Substitutions in a nanobody against an Actinomycetota virulence factor domain-containing protein

The target is a virulence factor domain-containing protein from Actinomycetota.

Target sequence: MATYQILYWDAIPVGVKATRDGRRGRVRKHLSSRFQIAVDAVATATGRTGEQTYMAGWSWGEPAEEPGDPRQVADRVVERLEADYPPRRLSDLRRSIIAAHRRGLNHREPG

Starting nanobody, with residues numbered sequentially along the chain: QVQLVESGGGLVQPGRSLRLSCAASGYILSFSYTAWYRQAPGKQRELVASIIGGNHINYADSVKGRFTISRDNGKNTVYLQMNSLKPEDTAVYYCNVLMNLYWGQGTQVTVSS

The predicted pose of the binder on its target:
């Protein structure tokens, strides 16, 4: 069993870390560049490109466990995430994040 | 496999300049968060400069006006131009991508008389 966490920016996954034996045994793997491109597009569209606003978007998901060593788990989780987010679904996610952000900031007006 | 290799550090006198490079392989820098951090002896690692997405650039207050971060997408390399160096800039400088996911080995910068 290895424990893993997914790295997100807002709701967009970008990478995985997995471990069994602490920091020395930790494996890190990133998703393909289209996910980081989506992060860039959302950060720009929502004005979250300043240091504080951009950094606030990063979060680690809750730890989860799967059978295998850390590399096997990281590879499997990345592969599953890539498959779960084909281009259409990633585009829909991007638009959903932008819409939700705009509702939270200014859609209370004109109050 | 991702590798980040920093270079360009050294010993210099106050007021002089250095240019750090971070060459990446296995990862495309032009689409992601890329940053320089530094760590002085006995201190916590701190952000120096970052490029967010295409060209949104941020600097720590202590280096604004003296340091410039840039990226050469053709060489997949990010740079830190450090002008008007001060003894307080003495540290190991690290390249970072994807917020703590990948780090380079560091390059030492020493500013001393």
């Amino acid at each position: 069993m290895a424990t893993y966490q997914i790295l997100y920016w807002d709701a967009i996954p970008v990478g995985v870390k997995a471990t069994r034996d602490g920091r020395r045994g930790r494996v890190r793997k990133h998703l393909s560049s289209r996910f980081q491109i989506a992060v860039d597009a959302v950060a720009t569209a929502t004005g979250r490109t300043g240091e504080q606003t951009y950094m606030a978007g990063w979060s680690w998901g809750e730890p989860a466990e799967e059978p295998g060593d850390p590399r096997q788990v990281a590879d499997r989780v990345v592969e599953r995430l890539e498959a779960d987010y084909p281009p259409r679904r990633l585009s829909d996610l991007r638009r959903s994040i932008i819409a939700a952000h705009r509702r939270g900031l200014n859609h209370r007006e004109p109050g | 496999q991702v590798q980040l290799v920093e270079s360009g550090g050294g010993l210099v006198q106050p007021g002089r300049s250095l240019r750090l490079s971070c060459a990446a392989s296995g990862y495309i820098l032009s689409f992601s968060y890329t940053a320089w951090y530094r760590q002085a002896p006995g201190k916590q690692r701190e952000l120096v400069a970052s490029i967010i997405g295409g060209n949104h650039i941020n600097y720590a207050d202590s280096v604004k006006g003296r340091f410039t971060i840039s990226r050469d997408n053709g060489k997949n390399t990010v740079y830190l131009q450090m002008n008007s160096l001060k003894p307080e800039d003495t540290a190991v400088y690290y390249c970072n991508v994807l917020m703590n996911l990948y780090w380079g080995q560091g390059t030492q910068v020493t500013v001393s008389s």

All structures and binding effects described here were computed, and none was measured.

Candidate 1. The starting nanobody, the first template, received Gly54Ser in CDR2 and Met99Ala in CDR3. Gly54 had grazed the target's Asp40, while Met99 had rested against its Met55 and Trp58. The modelled interaction got stronger, and this became the template. Ala99 kept only the Trp58 contact, Ser54 found no steady partner, and the binder's Tyr102 gained contact with the target's Arg28. A long side chain at 99 seemed dispensable, though neither substitution could be credited alone.

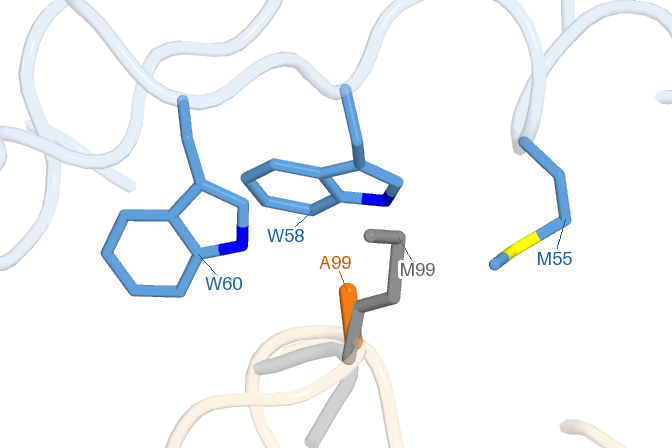
Met99Ala near Met55, Trp58 and Trp60, with the old side chain gray, the new one orange and target residues blue. Only one of the repeated predictions is pictured each time, with dashes for its possible hydrogen bonds; the text follows the consensus of the predictions, so the two can differ.

Candidate 2. Tyr33Asn in CDR1 was paired with Ile52Phe in CDR2. Tyr33 had hydrogen-bonded to the target's Glu51 and lain against its Tyr54 and Met55, and Ile52 had also touched Tyr54. The pair was expected to reduce affinity sharply. No reliable binding arrangement emerged. Asparagine may have been too short to replace the tyrosine, but the phenylalanine could also have contributed.

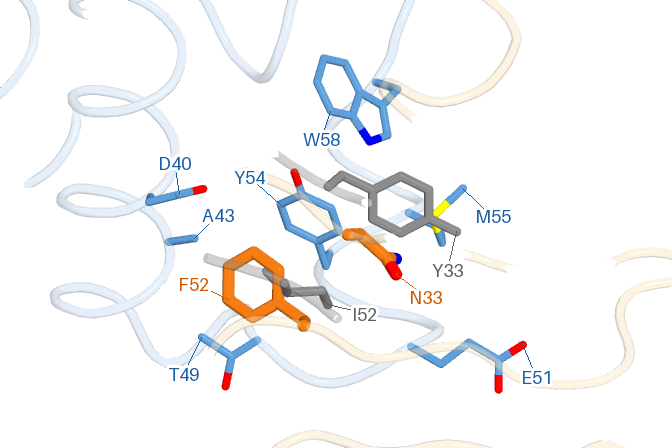
Ile52Phe and Tyr33Asn, with target residues including Thr49, Glu51, Tyr54 and Met55.

Candidate 3. Ile52Phe was tried alone, replacing the isoleucine that met the target's Tyr54. The modelled interaction got weaker. Phe52 kept that contact and also reached the target's Asp40, Ala43 and Thr49, so lost contacts did not explain the result. The ring may have fitted awkwardly among these particular neighbours.

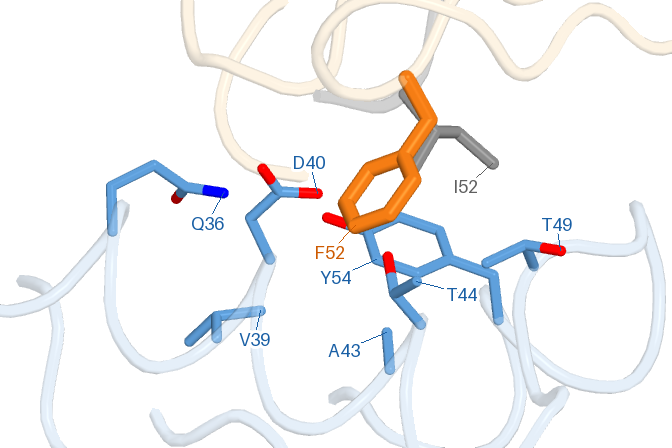
Ile52Phe near the target's Asp40, Ala43, Thr49 and Tyr54.

Candidate 4. This combined Tyr27Arg in CDR1 with Leu101Pro in CDR3. Tyr27 had leaned on the target's His30. Leu101 had touched its Arg28, His30 and Trp60, with a backbone hydrogen bond to Arg28. Predicted affinity fell steeply, and the nanobody could not be placed with confidence. Proline lacks a backbone NH and restricts the loop, while arginine swaps a ring for a flexible, charged chain. Either could have disrupted this patch.

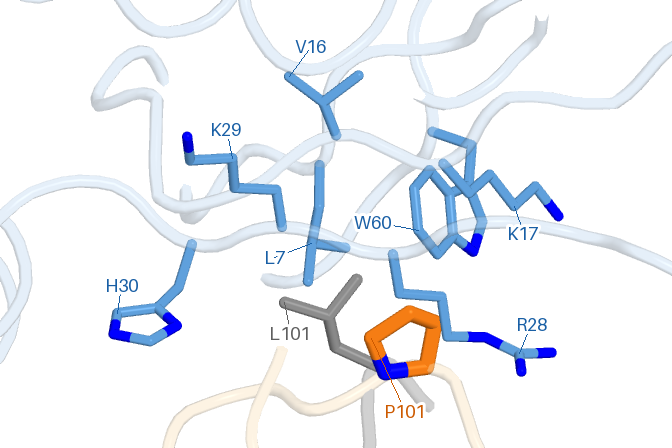
Leu101Pro, with the variant laid onto the template's pose, near the target's Arg28, His30 and Trp60.

Candidate 5. Tyr33Pro replaced the tyrosine touching the target's Glu51, Tyr54 and Met55, and Ala99Val enlarged the residue beside its Trp58. The modelled interaction became much weaker, with no dependable geometry for the complex. Proline could not supply the hydrogen bond to Glu51 and may have distorted CDR1. The valine's share remained unknown.

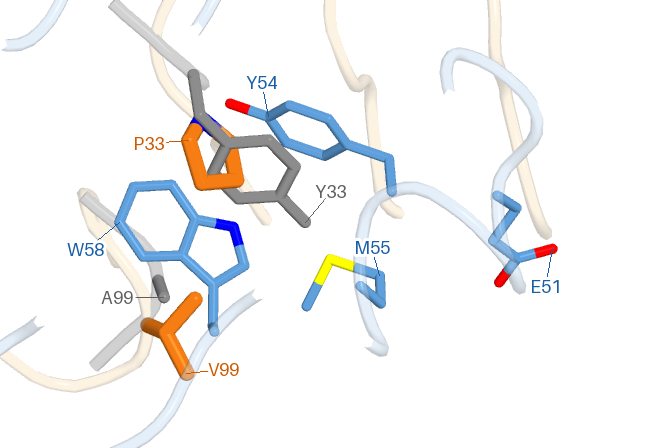
Tyr33Pro and Ala99Val with the target's Glu51, Tyr54, Met55 and Trp58.

Candidate 6. Tyr33Leu altered the same partner of the target's Glu51, Tyr54 and Met55, alongside Gly53Pro at a CDR2 residue that had only brushed its Asp40. Together they were expected to reduce affinity. Leu33 still met Tyr54 and Met55, and Pro53 sat against Asp40, but Glu51 lost its hydrogen bonds from binder positions 33 and 50. The binder's Ile52 also shifted from Tyr54 to Thr49. Hydrophobic contact probably could not replace polar bonding to the glutamate, although proline may have strained the loop too.

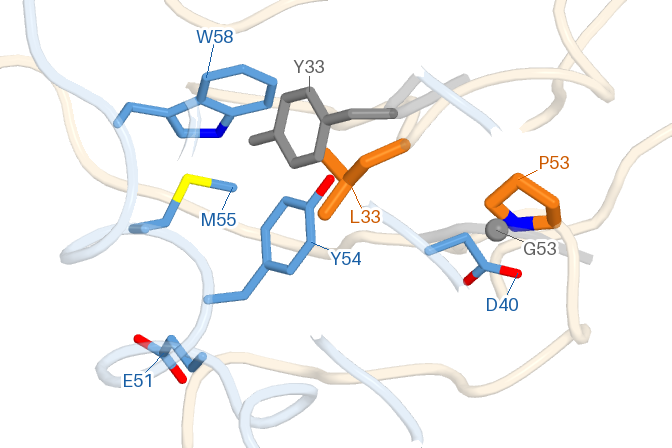
Tyr33Leu and Gly53Pro with the target's Asp40, Glu51, Tyr54 and Met55.

Candidate 7. The only substitution was Leu101Trp, where leucine had contacted the target's Arg28, His30 and Trp60. The modelled interaction got much stronger, and Trp101 was carried forward in the new template. It kept the backbone hydrogen bond to Arg28 and the packing with Arg28 and Trp60, and extended to the target's Leu7, Gly15 and Val16. Elsewhere, the backbone of the binder's Gly26 gained a hydrogen bond to His30. The broad indole probably covered a largely nonpolar strand surface that leucine had only partly filled.

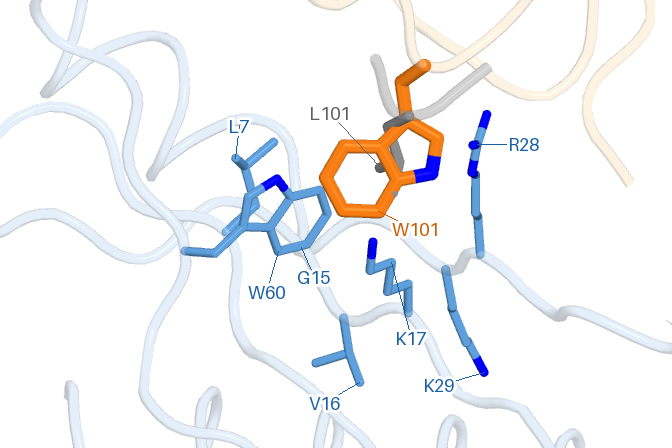
Leu101Trp among the target's Leu7, Gly15, Val16, Arg28 and Trp60.

Candidate 8. Phe31Tyr in CDR1 came with Ile52Phe. Phe31 had touched the target's Ile37 and Asp40 and hydrogen-bonded to its Gln36 through the backbone, while Ile52 had met its Thr49 and Tyr54. A large reduction in affinity was predicted. Tyr31 retained only Ile37, Phe52 kept the isoleucine's partners, and the bond from the binder's Gly26 to the target's His30 disappeared. Enlarging both residues may have unsettled CDR1.

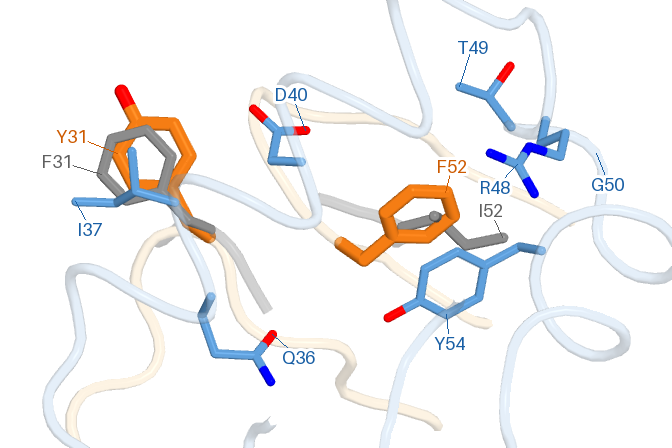
Ile52Phe and Phe31Tyr near the target's Gln36, Ile37, Asp40, Thr49 and Tyr54.

Candidate 9. Ile28Thr changed a CDR1 residue that had skimmed the target's Ser33, and Ile52Phe again changed the one against its Thr49 and Tyr54. The modelled interaction weakened greatly. Thr28 made no lasting contact. Phe52 added the target's Asp40 and Ala43, but Asp40 lost its packing with the binder's Phe31 and its backbone hydrogen bond from the binder's Ser54. The ring may have displaced useful contacts, or Ile28 may have supported the shape of CDR1.

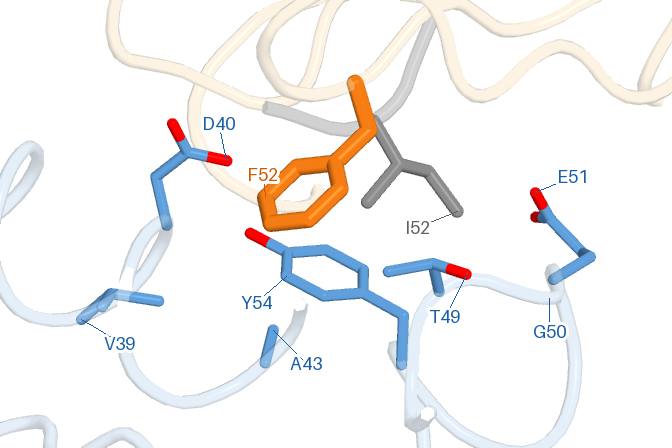
Ile52Phe with the target's Asp40, Ala43, Thr49 and Tyr54.

Candidate 10. Phe31Tyr was joined by Ile52Leu. The old phenylalanine had engaged the target's Gln36, Ile37 and Asp40, and the isoleucine its Thr49 and Tyr54. Predicted affinity was essentially unchanged, so the template stayed. Tyr31 touched the target's Ser33 and Ile37, and Leu52 kept both partners. New CDR2 hydrogen bonds to Asp40 and Thr49 may have offset losses at the target's His30 and Trp58. Since only position 52 differed from candidate 8, leucine suited this background better than phenylalanine.

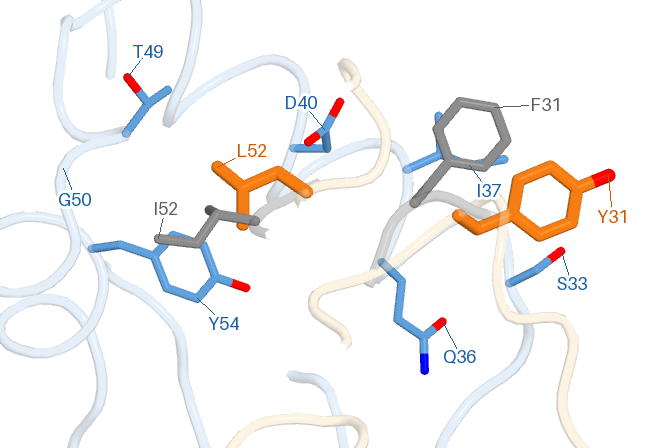
Phe31Tyr and Ile52Leu near the target's Ser33, Ile37, Thr49 and Tyr54.

Candidate 11. Gly53Val and Asn58Gly both lay in CDR2. Gly53 had scarcely reached the target's Asp40, whereas Asn58 had touched its Glu51 and hydrogen-bonded to that residue's backbone. The modelled interaction stayed about the same, and neither substitution was kept. Gly58 had no stable contact, but Val53 nestled against the target's Asp40, Thr49 and Tyr54, and the binder's Ile52 reached Gly50 and Glu51 of the target. Gains at one end of the loop plausibly balanced losses at the other.

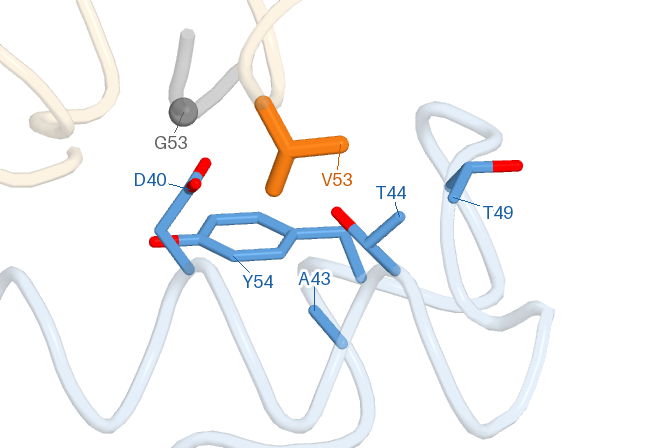
Gly53Val with the target's Asp40, Thr49 and Tyr54.

Candidate 12. Asn100Gln and Tyr102Gln were made in CDR3. Asn100 had lightly touched the target's Arg28 and Met55, while Tyr102 had both packed against and hydrogen-bonded to its His30. These substitutions were expected to reduce affinity substantially. Gln100 held no steady contact, and Gln102 left His30 and merely grazed Arg28. Losing the tyrosine's ring and hydroxyl was the likelier cause, though it was not tested separately.

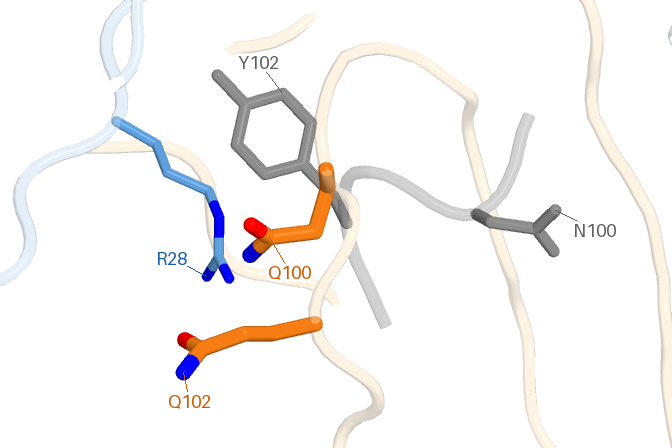
Tyr102Gln and Asn100Gln near the target's Arg28, with the old binder laid onto the new pose.

Candidate 13. Tyr27His replaced another partner of the target's His30, and Asn58Arg replaced the residue bonded to the backbone of its Glu51. The modelled interaction got far weaker. His27 had no consistent partner, and Arg58 only skirted the target's Thr49, Gly50 and Glu51, forming no salt bridge. The binder's Gly26 and Tyr102 also lost contacts with His30. Because candidate 11 had accommodated the loss of Asn58, suspicion fell on the smaller ring at 27 or the bulk of arginine at 58.

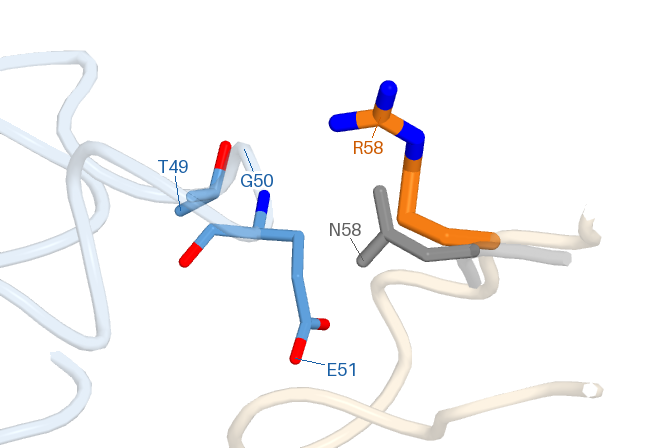
Asn58Arg beside the target's Thr49, Gly50 and Glu51.

Candidate 14. Ile28Pro and Tyr33Gly were combined in CDR1. Ile28 had been marginally in touch with the target's Ser33, and Tyr33 had engaged its Glu51, Tyr54 and Met55. Expected affinity dropped heavily, and no convincing bound pose was found. Glycine left no side chain for those three partners, and adding a rigid proline to the same loop may have changed its shape.

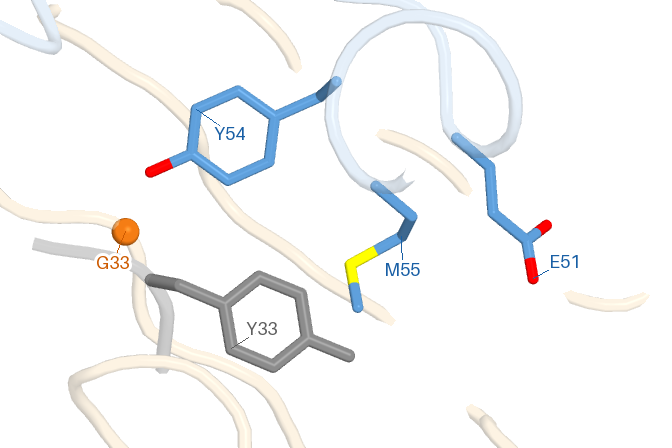
Tyr33Gly with the target's Glu51, Tyr54 and Met55.

Candidate 15. His56Ile was made alone, at a CDR2 residue resting on the target's Thr49. This time the modelled interaction weakened. Ile56 still touched Thr49, but the binder's Ser54 lost its backbone hydrogen bond to the target's Asp40. A branched, nonpolar side chain perhaps suited this polar edge less well and shifted the loop.

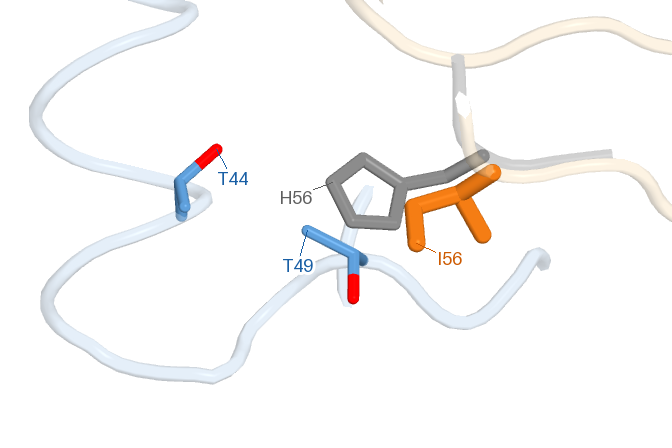
His56Ile near the target's Thr44 and Thr49.

Candidate 16. Tyr33Arg was paired with Ile52Phe. Tyr33 had hydrogen-bonded to the target's Glu51 and packed against Glu51, Tyr54 and Met55, while Ile52 had met its Thr49 and Tyr54. The combination was expected to enhance affinity and became the template. Arg33 formed a salt bridge with Glu51 and kept Tyr54, and Phe52 added the target's Asp40. The binder's Gly53 and Ser54 gained hydrogen bonds to the target's Asp40 and Thr44 respectively, though its Gly26 and Ser50 lost theirs. Charge pairing probably helped, and flexible arginine may have made room for a ring that had fared poorly beside Tyr33. Arginine was never tried alone, so the gain belonged to the pair.

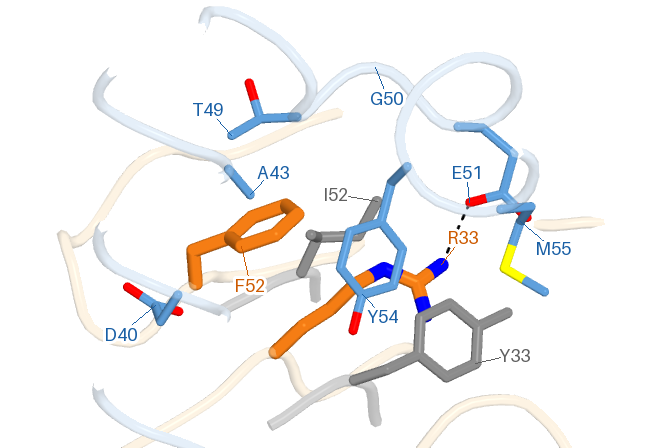
Tyr33Arg and Ile52Phe with the target's Asp40, Thr49, Glu51, Tyr54 and Met55.

Candidate 17. Tyr27Asp alone replaced the tyrosine lying against the target's His30. The modelled interaction became markedly weaker. Asp27 made no stable contact, and over in CDR2, Gly53 and Ser54 lost their hydrogen bonds to the target's Asp40 and Thr44. The large, uncharged tyrosine probably helped seat the whole nanobody, consistent with the candidates carrying arginine or histidine here.

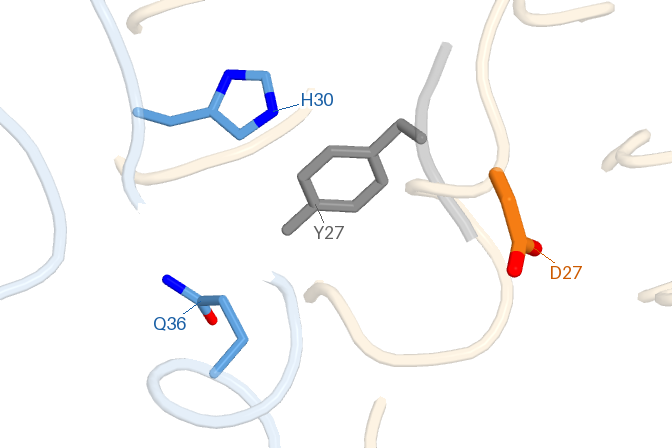
Tyr27Asp near the target's His30 and Gln36.

Candidate 16 was the best design overall, with a confidently modelled interface and far stronger predicted binding than the start. It carried Tyr33Arg, Ile52Phe, Gly54Ser, Met99Ala and Leu101Trp.

Final sequence: QVQLVESGGGLVQPGRSLRLSCAASGYILSFSRTAWYRQAPGKQRELVASIFGSNHINYADSVKGRFTISRDNGKNTVYLQMNSLKPEDTAVYYCNVLANWYWGQGTQVTVSS

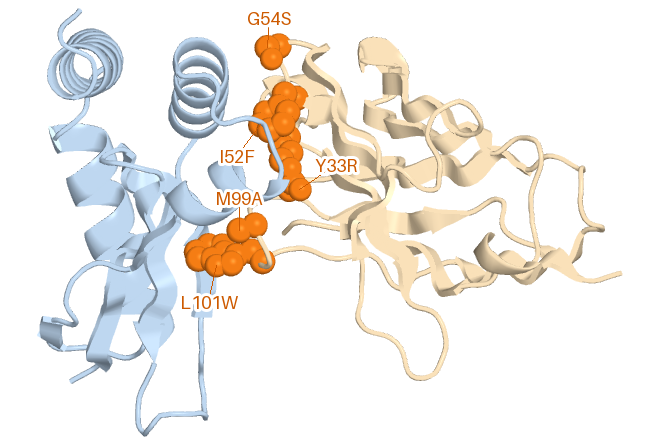
The final complex, with the target pale blue, the binder pale orange and side chains that differ from the start as orange spheres.

On the target's strands, the predictions favored a broad aromatic at binder position 101, where tryptophan covered Leu7, Gly15, Val16, Arg28 and Trp60 and gave the clearest single gain. They also favored keeping the binder's Tyr27 and Tyr102 against the target's His30. Alanine sufficed at 99, beside the target's Trp58.

On the helical side, they favored a long hydrogen-bond donor at binder position 33 that could reach the target's Glu51 while lying against its Tyr54. Arginine with Phe52 did best, while Ile52 or Leu52 was the safer neighbour for Tyr33. The binder's Phe31 packed against the target's Ile37, and its Gly53, Ser54 and His56 supplied hydrogen bonds to the target's Asp40, Thr44 and Thr49.

The predictions argued against aspartate at 27, isoleucine at 56 and Phe52 without Arg33. With less certainty, since these came in pairs, they also disfavored short or purely nonpolar residues at 33, glutamine at 102 and prolines in the binding loops.